The target is a bacterial Rrf2 family transcriptional regulator.

Target sequence: MLSPLVGYAATALGHIAISGGTPLQVREIAAATGVPAPYLSKIVNQLSRKGFVVTRRGTGGGVQLSVDPDAVTLLELCEALEDPILSPQCMLGLGACDDDVACPAHEFSREIRERQMEFLRETTLHDVGRFHARGLARGAMSRSAFTRSANQTRKHAPAPRTKRRKGAGG

Starting binder sequence: NKKKRRKLTKKEYKQLTEFAEDHYELNLDDMVEIYSKQIGISEDLAEELIEAYWDSLQHGESFEEYYKRIKQ

This is the structural model for those sequences.
Amino acid sequence: MLSPLVGYAATALGHIAISGGTPLQVREIAAATGVPAPYLSKIVNQLSRKGFVVTRRGTGGGVQLSVDPDAVTLLELCEALEDPILSPQCMLGLGACDDDVACPAHEFSREIRERQMEFLRETTLHDVGRFHARGLARGAMSRSAFTRSANQTRKHAPAPRTKRRKGAGG
Amino acid sequence: NKKKRRKLTKKEYKQLTEFAEDHYELNLDDMVEIYSKQIGISEDLAEELIEAYWDSLQHGESFEEYYKRIKQ
Repeated sequence: MLSPLVGYAATALGHIAISGGTPLQVREIAAATGVPAPYLSKIVNQLSRKGFVVTRRGTGGGVQLSVDPDAVTLLELCEALEDPILSPQCMLGLGACDDDVACPAHEFSREIRERQMEFLRETTLHDVGRFHARGLARGAMSRSAFTRSANQTRKHAPAPRTKRRKGAGG
Repeated sequence: NKKKRRKLTKKEYKQLTEFAEDHYELNLDDMVEIYSKQIGISEDLAEELIEAYWDSLQHGESFEEYYKRIKQ
């Protein structure tokens, strides 16, 4: 599975892509994607350092793509963010299967990995945005990310869920 | 080496967390500039702390737990 970092990054970039290319504020992206705003700040910084976005200050500013979302793939995003999915891992840890052609787990794992790599090579950031705009992937991404993270992250100080009503001057 | 002098107090962990929550719209360079001036630390240290705070968010642990683990 893609790491939460790359998953959130793809979701954020996809949302920016389908929003017409105008700058979006972090709070707007967070609201649309369900990613907590401080976590999204981390993602935007990493994406900016890797050349996927730029940030603009002032009125009308925000986060804007600096890549063509129809030309950039999930594989390139995984490479830029060094996602563990790029490192071959035996799904079952069956080192003996590598030496035995008869092992069904070895061939199955290779086939899954090939299909995973094909998907990553073929899926653009814009494809992700269009998929999430239909609501299905956005619900699934938000639910799995927050449900799994809420079980762990709430115990270990996740990004604040409440937006502190102190205002921007805070 | 450079990483052995980064002990933070509980107050300092909280101050960074609150800073990041209040300034999440800023890019890193602006956060570093403001945070370093507010706390009176170098920009290099401010950047390291802000980036470490961000990294902690993906690990399911508090910033204090994370930073103590990666620094000594």

All structures and outcomes here are computed, and none has been checked by experiment.

The first step changes the binder by N1→S, E25→D and L45→E, and is predicted to be harmful. In the starting design, loop residue E25 hydrogen-bonds to the backbone of target V26 and R27 and forms a salt bridge with R27. Binder N1 and L45, the latter in helix 3, make no lasting contact. Aspartate keeps the charge with a shorter reach, but the variant cannot be placed reliably on the target, and any of the three changes could be responsible. The starting design remains the running best.

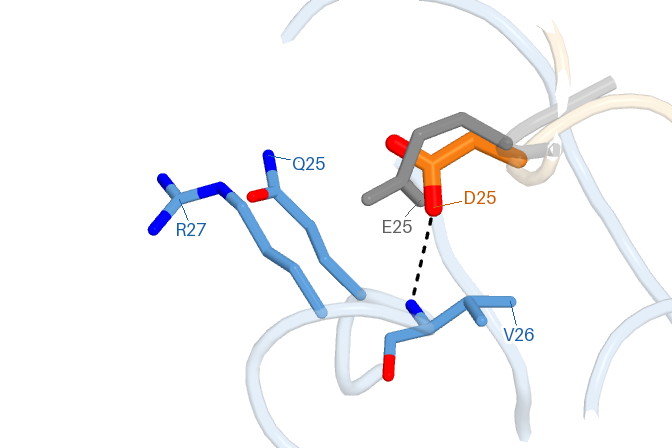
Binder E25→D, with the old side chain in gray, the new one in orange and target Q25, V26 and R27 in blue. In every panel, a dashed line is a polar contact in that particular model; the description keeps to bonds found in a majority of the models.

Next come L28→M, Y53→A and L57→V, together predicted to be harmful. Binder L28 in helix 2 rests against target N45, Y53 in helix 3 grazes target P38, and loop residue L57 covers target P38 and Y39. The variant has no dependable binding position. Smaller side chains at 53 and 57 may leave those two target rings with less nonpolar cover.

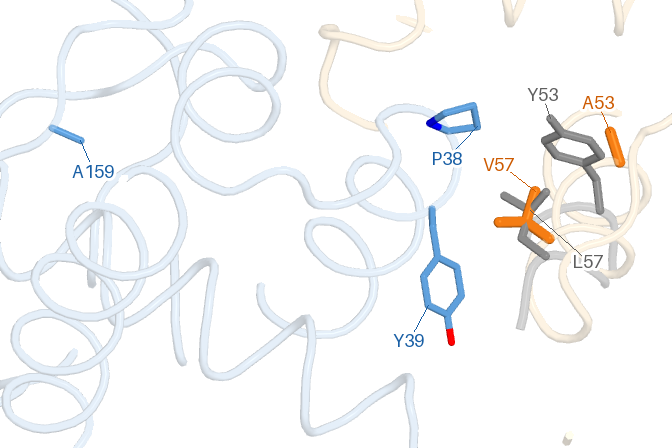
Binder L57→V and Y53→A with target P38 and Y39.

A harmful result is predicted for W54→E, S62→Y and E65→N. Of these binder residues, only W54 in helix 3 steadily meets the target, lying against its S41, K42 and N45. Trading a broad ring for a charged group that is costly to bury could explain why the modelled complex becomes uncertain, though the other changes may contribute.

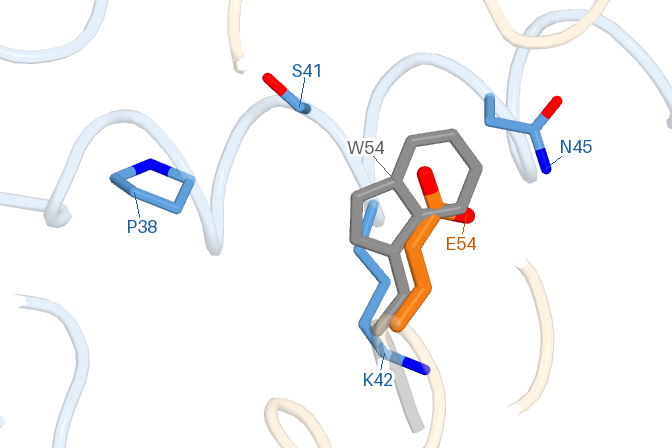
Binder W54→E, overlaid on the earlier pose, with target S41, K42 and N45.

Pairing E25→D with W54→Q is predicted to be harmful. This step shortens the acid that meets target V26 and R27 and puts an amide where the ring lay against target S41, K42 and N45. Two contact sites change at once, and with no trustworthy structure for the variant their effects cannot be separated.

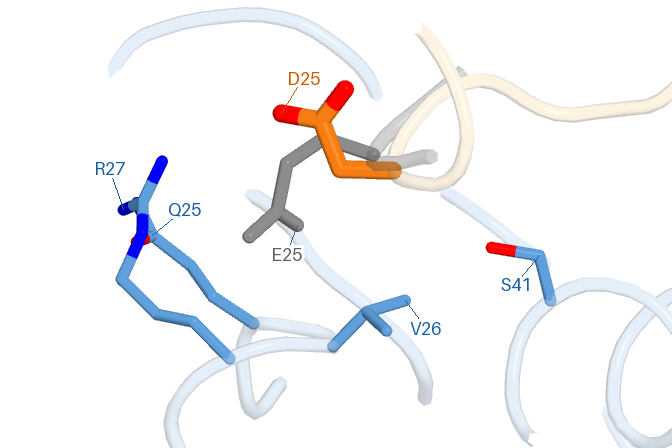
Binder E25→D, overlaid on the earlier pose, with target Q25, V26, R27 and S41.

The combination E25→T, L57→N and E65→V is predicted to be harmful. Threonine cannot form a salt bridge with target R27, and asparagine offers target P38 and Y39 a more polar surface than leucine does. Either might account for the lack of a clear binding mode. Binder E65, in helix 4, has no steady contact to lose.

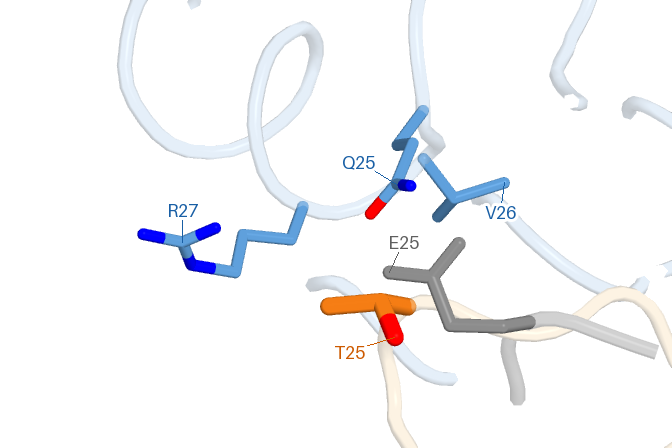
Binder E25→T beside target Q25, V26 and R27.

With E61→R and E65→D, the step is predicted to be harmless, faring about as well as the running best. Neither binder position engages the target steadily, before or after. Binder Q58 loses its hydrogen bond and packing with target K42, which suggests that this contact is dispensable. The changes are not kept.

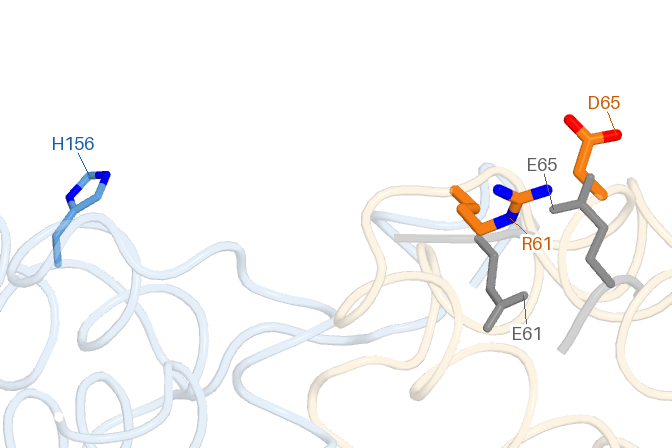
Binder E61→R and E65→D with target H156.

Changing D30→E and D55→S is predicted to be harmful. Both binder aspartates make salt bridges, D30 from helix 2 to target R57 and D55 from helix 3 to target K42. Glutamate lengthens the first acid and serine removes the second. The variant's placement is uncertain, so it is unclear which matters.

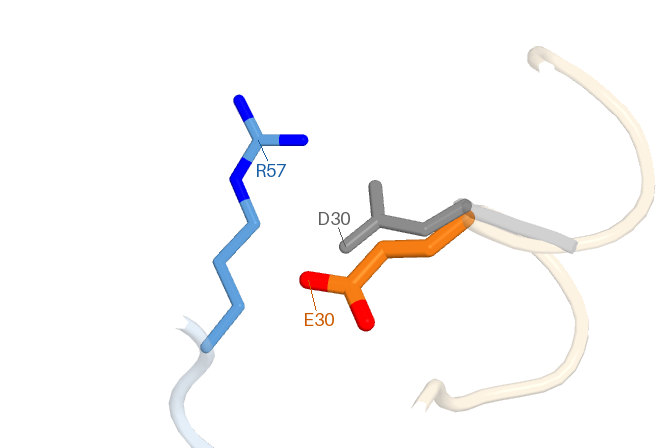
Binder D30→E beside target R57.

For E18→Y with D55→Y, the predicted effect is harmful. Binder E18 in helix 1 has no regular partner, while tyrosine at 55 brings a bulky neutral ring where an acid paired with target K42. No convincing complex emerges. Both replacements of D55 remove its charge, which may matter in this design, but neither is tested alone.

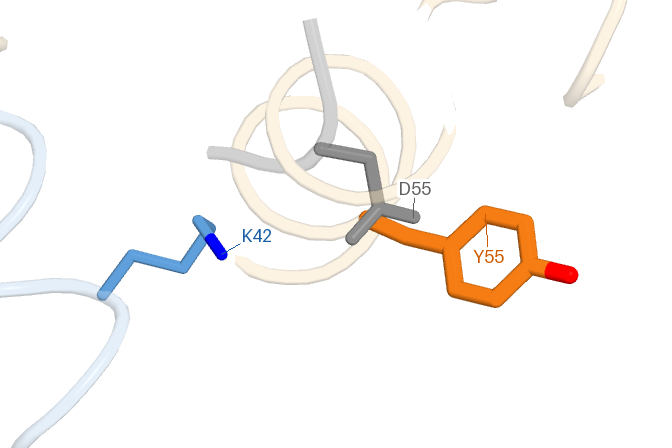
Binder D55→Y beside target K42.

The next step, E25→L and E61→Y, is predicted to be harmful. A leucine side chain can neither accept hydrogen bonds from the backbone of target V26 and R27 nor pair with the arginine, and the binder no longer settles in a defined position. Since binder loop residue E61 holds no steady contact, position 25 is the likelier cause.

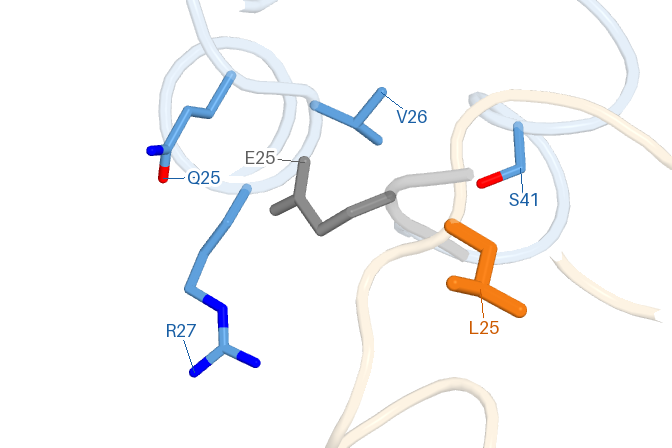
Binder E25→L with target Q25, V26, R27 and S41.

Together, E21→Y, E25→Q and Q58→M are predicted to be harmful. Binder E21 in helix 1 only brushes target P38, while loop residue Q58 lies against target Y39 and K42 and hydrogen-bonds to the lysine. Glutamine at 25 keeps glutamate's length but lacks its charge. That loss is a plausible cause, although the variant's structure is too uncertain to confirm it.

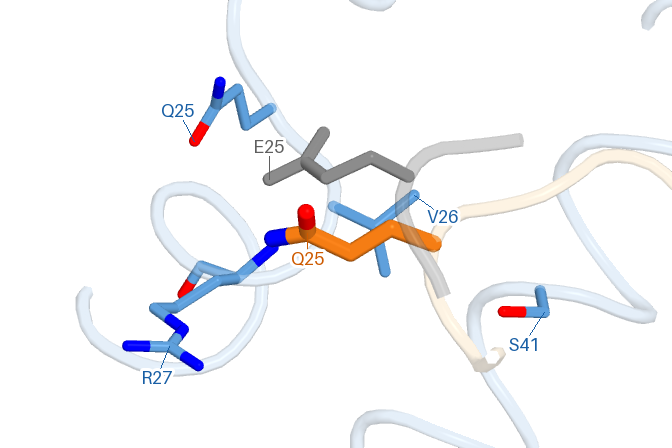
Binder E25→Q with target Q25, V26, R27 and S41.

E21→Q and Y53→E make a step that is predicted to be harmful. Both original binder residues are only marginally in contact with target P38, so the contacts do little to explain why a well-defined complex is lost. One possibility is that the tyrosine supports the binder's own fold in a way an acid cannot.

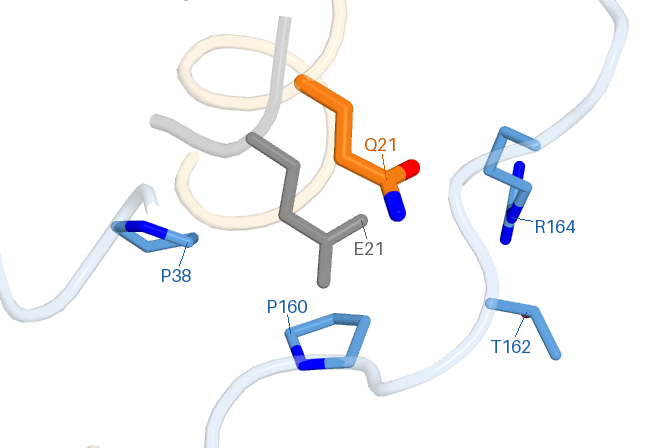
Binder E21→Q, overlaid on the earlier pose, with target P38, P160, T162 and R164.

The prediction for W54→D with G60→M is that they are harmful. Aspartate offers target S41, K42 and N45 a small charged group in place of a large ring, and the variant finds no reliable position. Both acids tried at 54 thus accompany a loss. Binder G60 has no steady contact, but replacing a glycine may also restrict its loop.

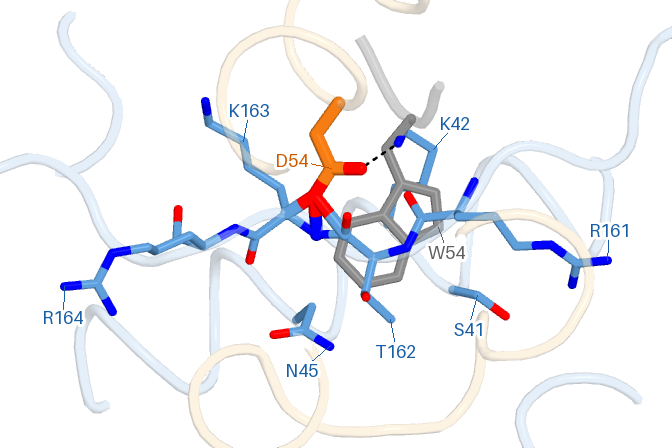
Binder W54→D with target residues including S41, K42 and N45.

Combining E25→D with H59→P is predicted to be helpful. Binder D25 keeps the hydrogen bonds to the backbone of target V26 and R27 and the salt bridge with R27, giving up only the packing against V26. In the loop after helix 3, H59 had no stable partner, whereas P59 nestles against target P4 and Y39. The binder shifts, bringing its F63 onto target P38, while its D55 and Q58 let go of target K42.

Proline's rigid, nonpolar ring plausibly suits this patch of target rings. E25→D appeared in two harmful steps, so P59 is the likelier source of the gain, though it is not isolated. Both changes enter the running best.

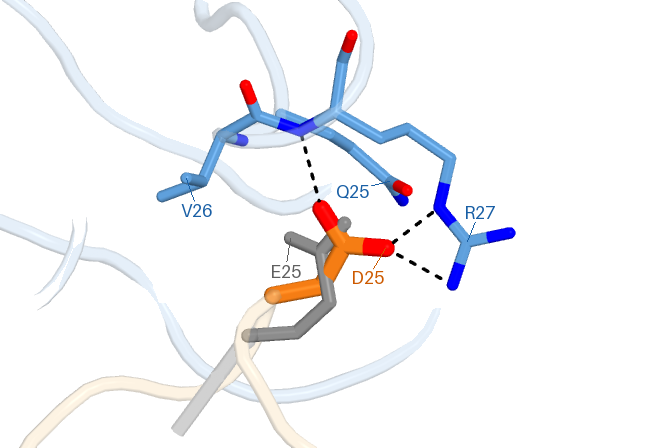
Binder E25→D beside target Q25, V26 and R27.

On this new background, N1→S and E18→K are predicted to be harmless, with little effect either way. Neither the binder's first residue nor this helix 1 site holds the target before or after, which may be why even a charge reversal is tolerated. The running best stays as it is.

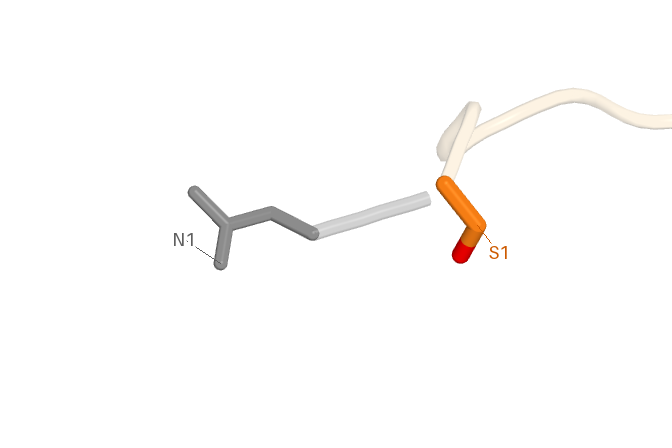
Binder N1→S, with the old binder overlaid on the new pose and no target residue close enough to draw.

Taken together, R5→L, T9→S and Q58→E are predicted to be harmful. All three lie in binder loops. Leucine removes a positive charge that sat close to target R49, position 9 remains without a steady partner, and E58 skims target Y39 just as Q58 did. These contacts do not explain the loss, and the changes are dropped.

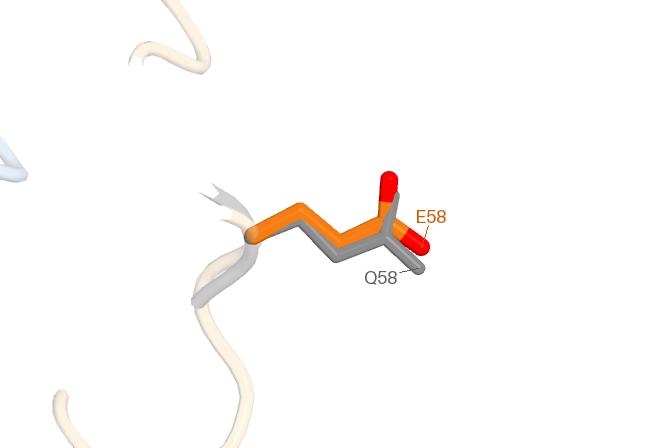
Binder Q58→E, with no target residue close enough to draw.

The changes Y13→N, E51→D and W54→Q are predicted to be helpful. In binder helix 3, E51 hardly engaged target R49, but D51 forms a salt bridge with it. Where W54 lay against target S41 and N45, Q54 hydrogen-bonds to both, while retaining the packing and backbone hydrogen bond with target K42. Binder N27 also gains a hydrogen bond to the backbone of target T55. Position 13 in helix 1 makes no lasting contact in either form.

A neutral amide can both donate and accept hydrogen bonds, which may suit this polar patch. Yet W54→Q with E25→D was harmful in the starting design, so its value seems to depend on the surrounding sequence. All three changes are carried forward and share the credit.

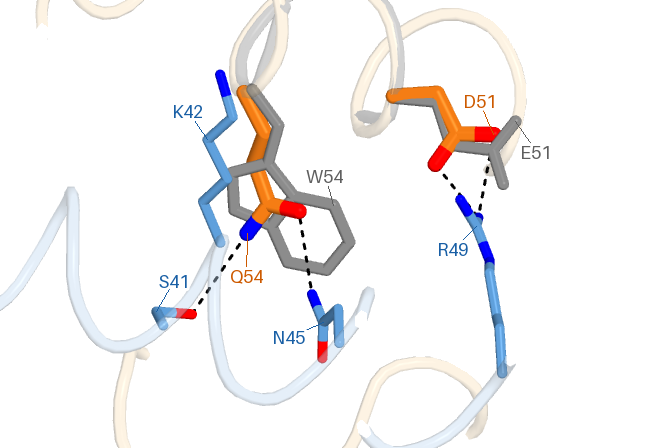
Binder W54→Q and E51→D with target S41, K42, N45 and R49, the old binder overlaid on the new pose.

For N27→S with Q58→E, a helpful effect is predicted. Binder loop residue S27 stays against target T55 but lacks asparagine's hydrogen bond to its backbone, and E58 still only grazes target Y39. The contacts offer no clear reason for the gain. Q58→E also featured in a harmful step, so it cannot be called favorable by itself. Both changes join the running best.

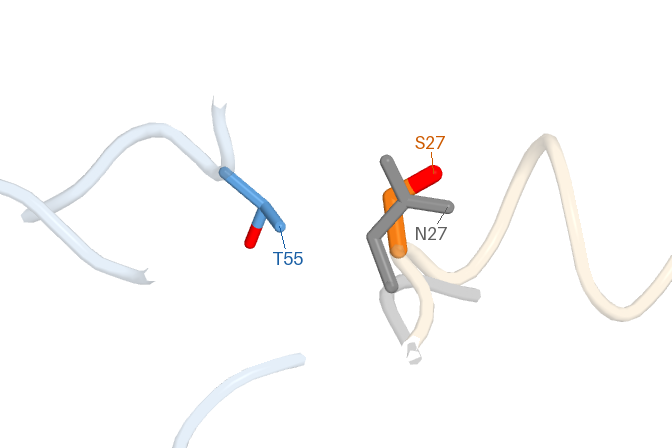
Binder N27→S beside target T55.

Introducing S27→L and Y53→W is predicted to be very harmful. Binder S27 sits against target T55 and Y53 at the fringe of target P38, and with both enlarged the complex can no longer be modelled with confidence. Crowding near target T55 or disturbance of binder helix 3 could be responsible. Neither change is kept.

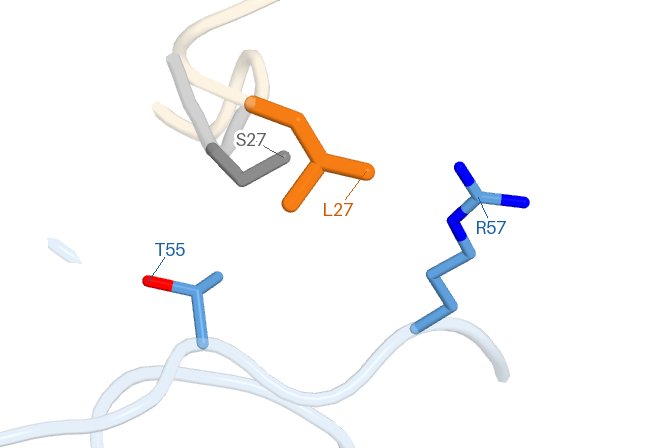
Binder S27→L, overlaid on the earlier pose, with target T55 and R57.

The best design overall carries Y13→N, E25→D, N27→S, E51→D, W54→Q, Q58→E and H59→P. It is predicted to be far better than the start, and its interface is modelled with confidence.

Final binder sequence: NKKKRRKLTKKENKQLTEFAEDHYDLSLDDMVEIYSKQIGISEDLAEELIDAYQDSLEPGESFEEYYKRIKQ

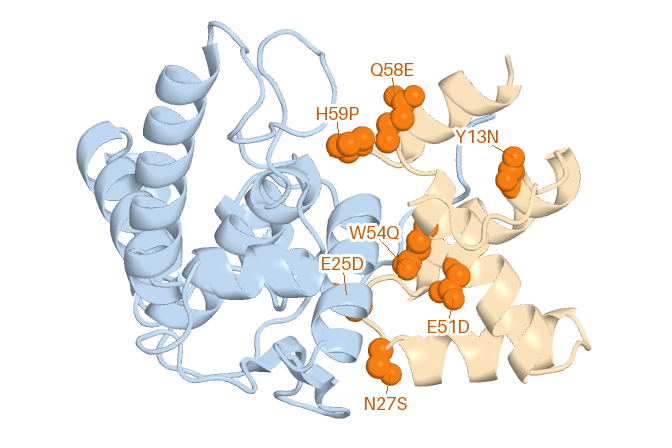
The whole final complex, with the target in pale blue, the binder in pale orange and side chains that differ from the start as orange spheres.

Against this target, the predictions favor acids facing its arginines: binder D25 at target R27, D30 at target R57, and E47 and D51 at target R49. The acid at 25 also holds the target backbone, a role that either aspartate or glutamate can fill. They favor nonpolar cover as well, with binder L57, P59 and F63 over the patch formed by target P4, P38 and Y39, binder Y24 against target V26, R27 and A37, and binder L28 against target N45. In the final setting, a neutral glutamine at 54 suits target S41 and N45, and a small serine at 27 fits beside target T55.

The predictions argue against removing the charge at binder position 25, placing an acid at 54, making 57 smaller or more polar, replacing Y53 or putting a bulky nonpolar residue at 27. Each of these lessons comes from changes made in groups, and the same change can fare differently as the rest of the binder changes.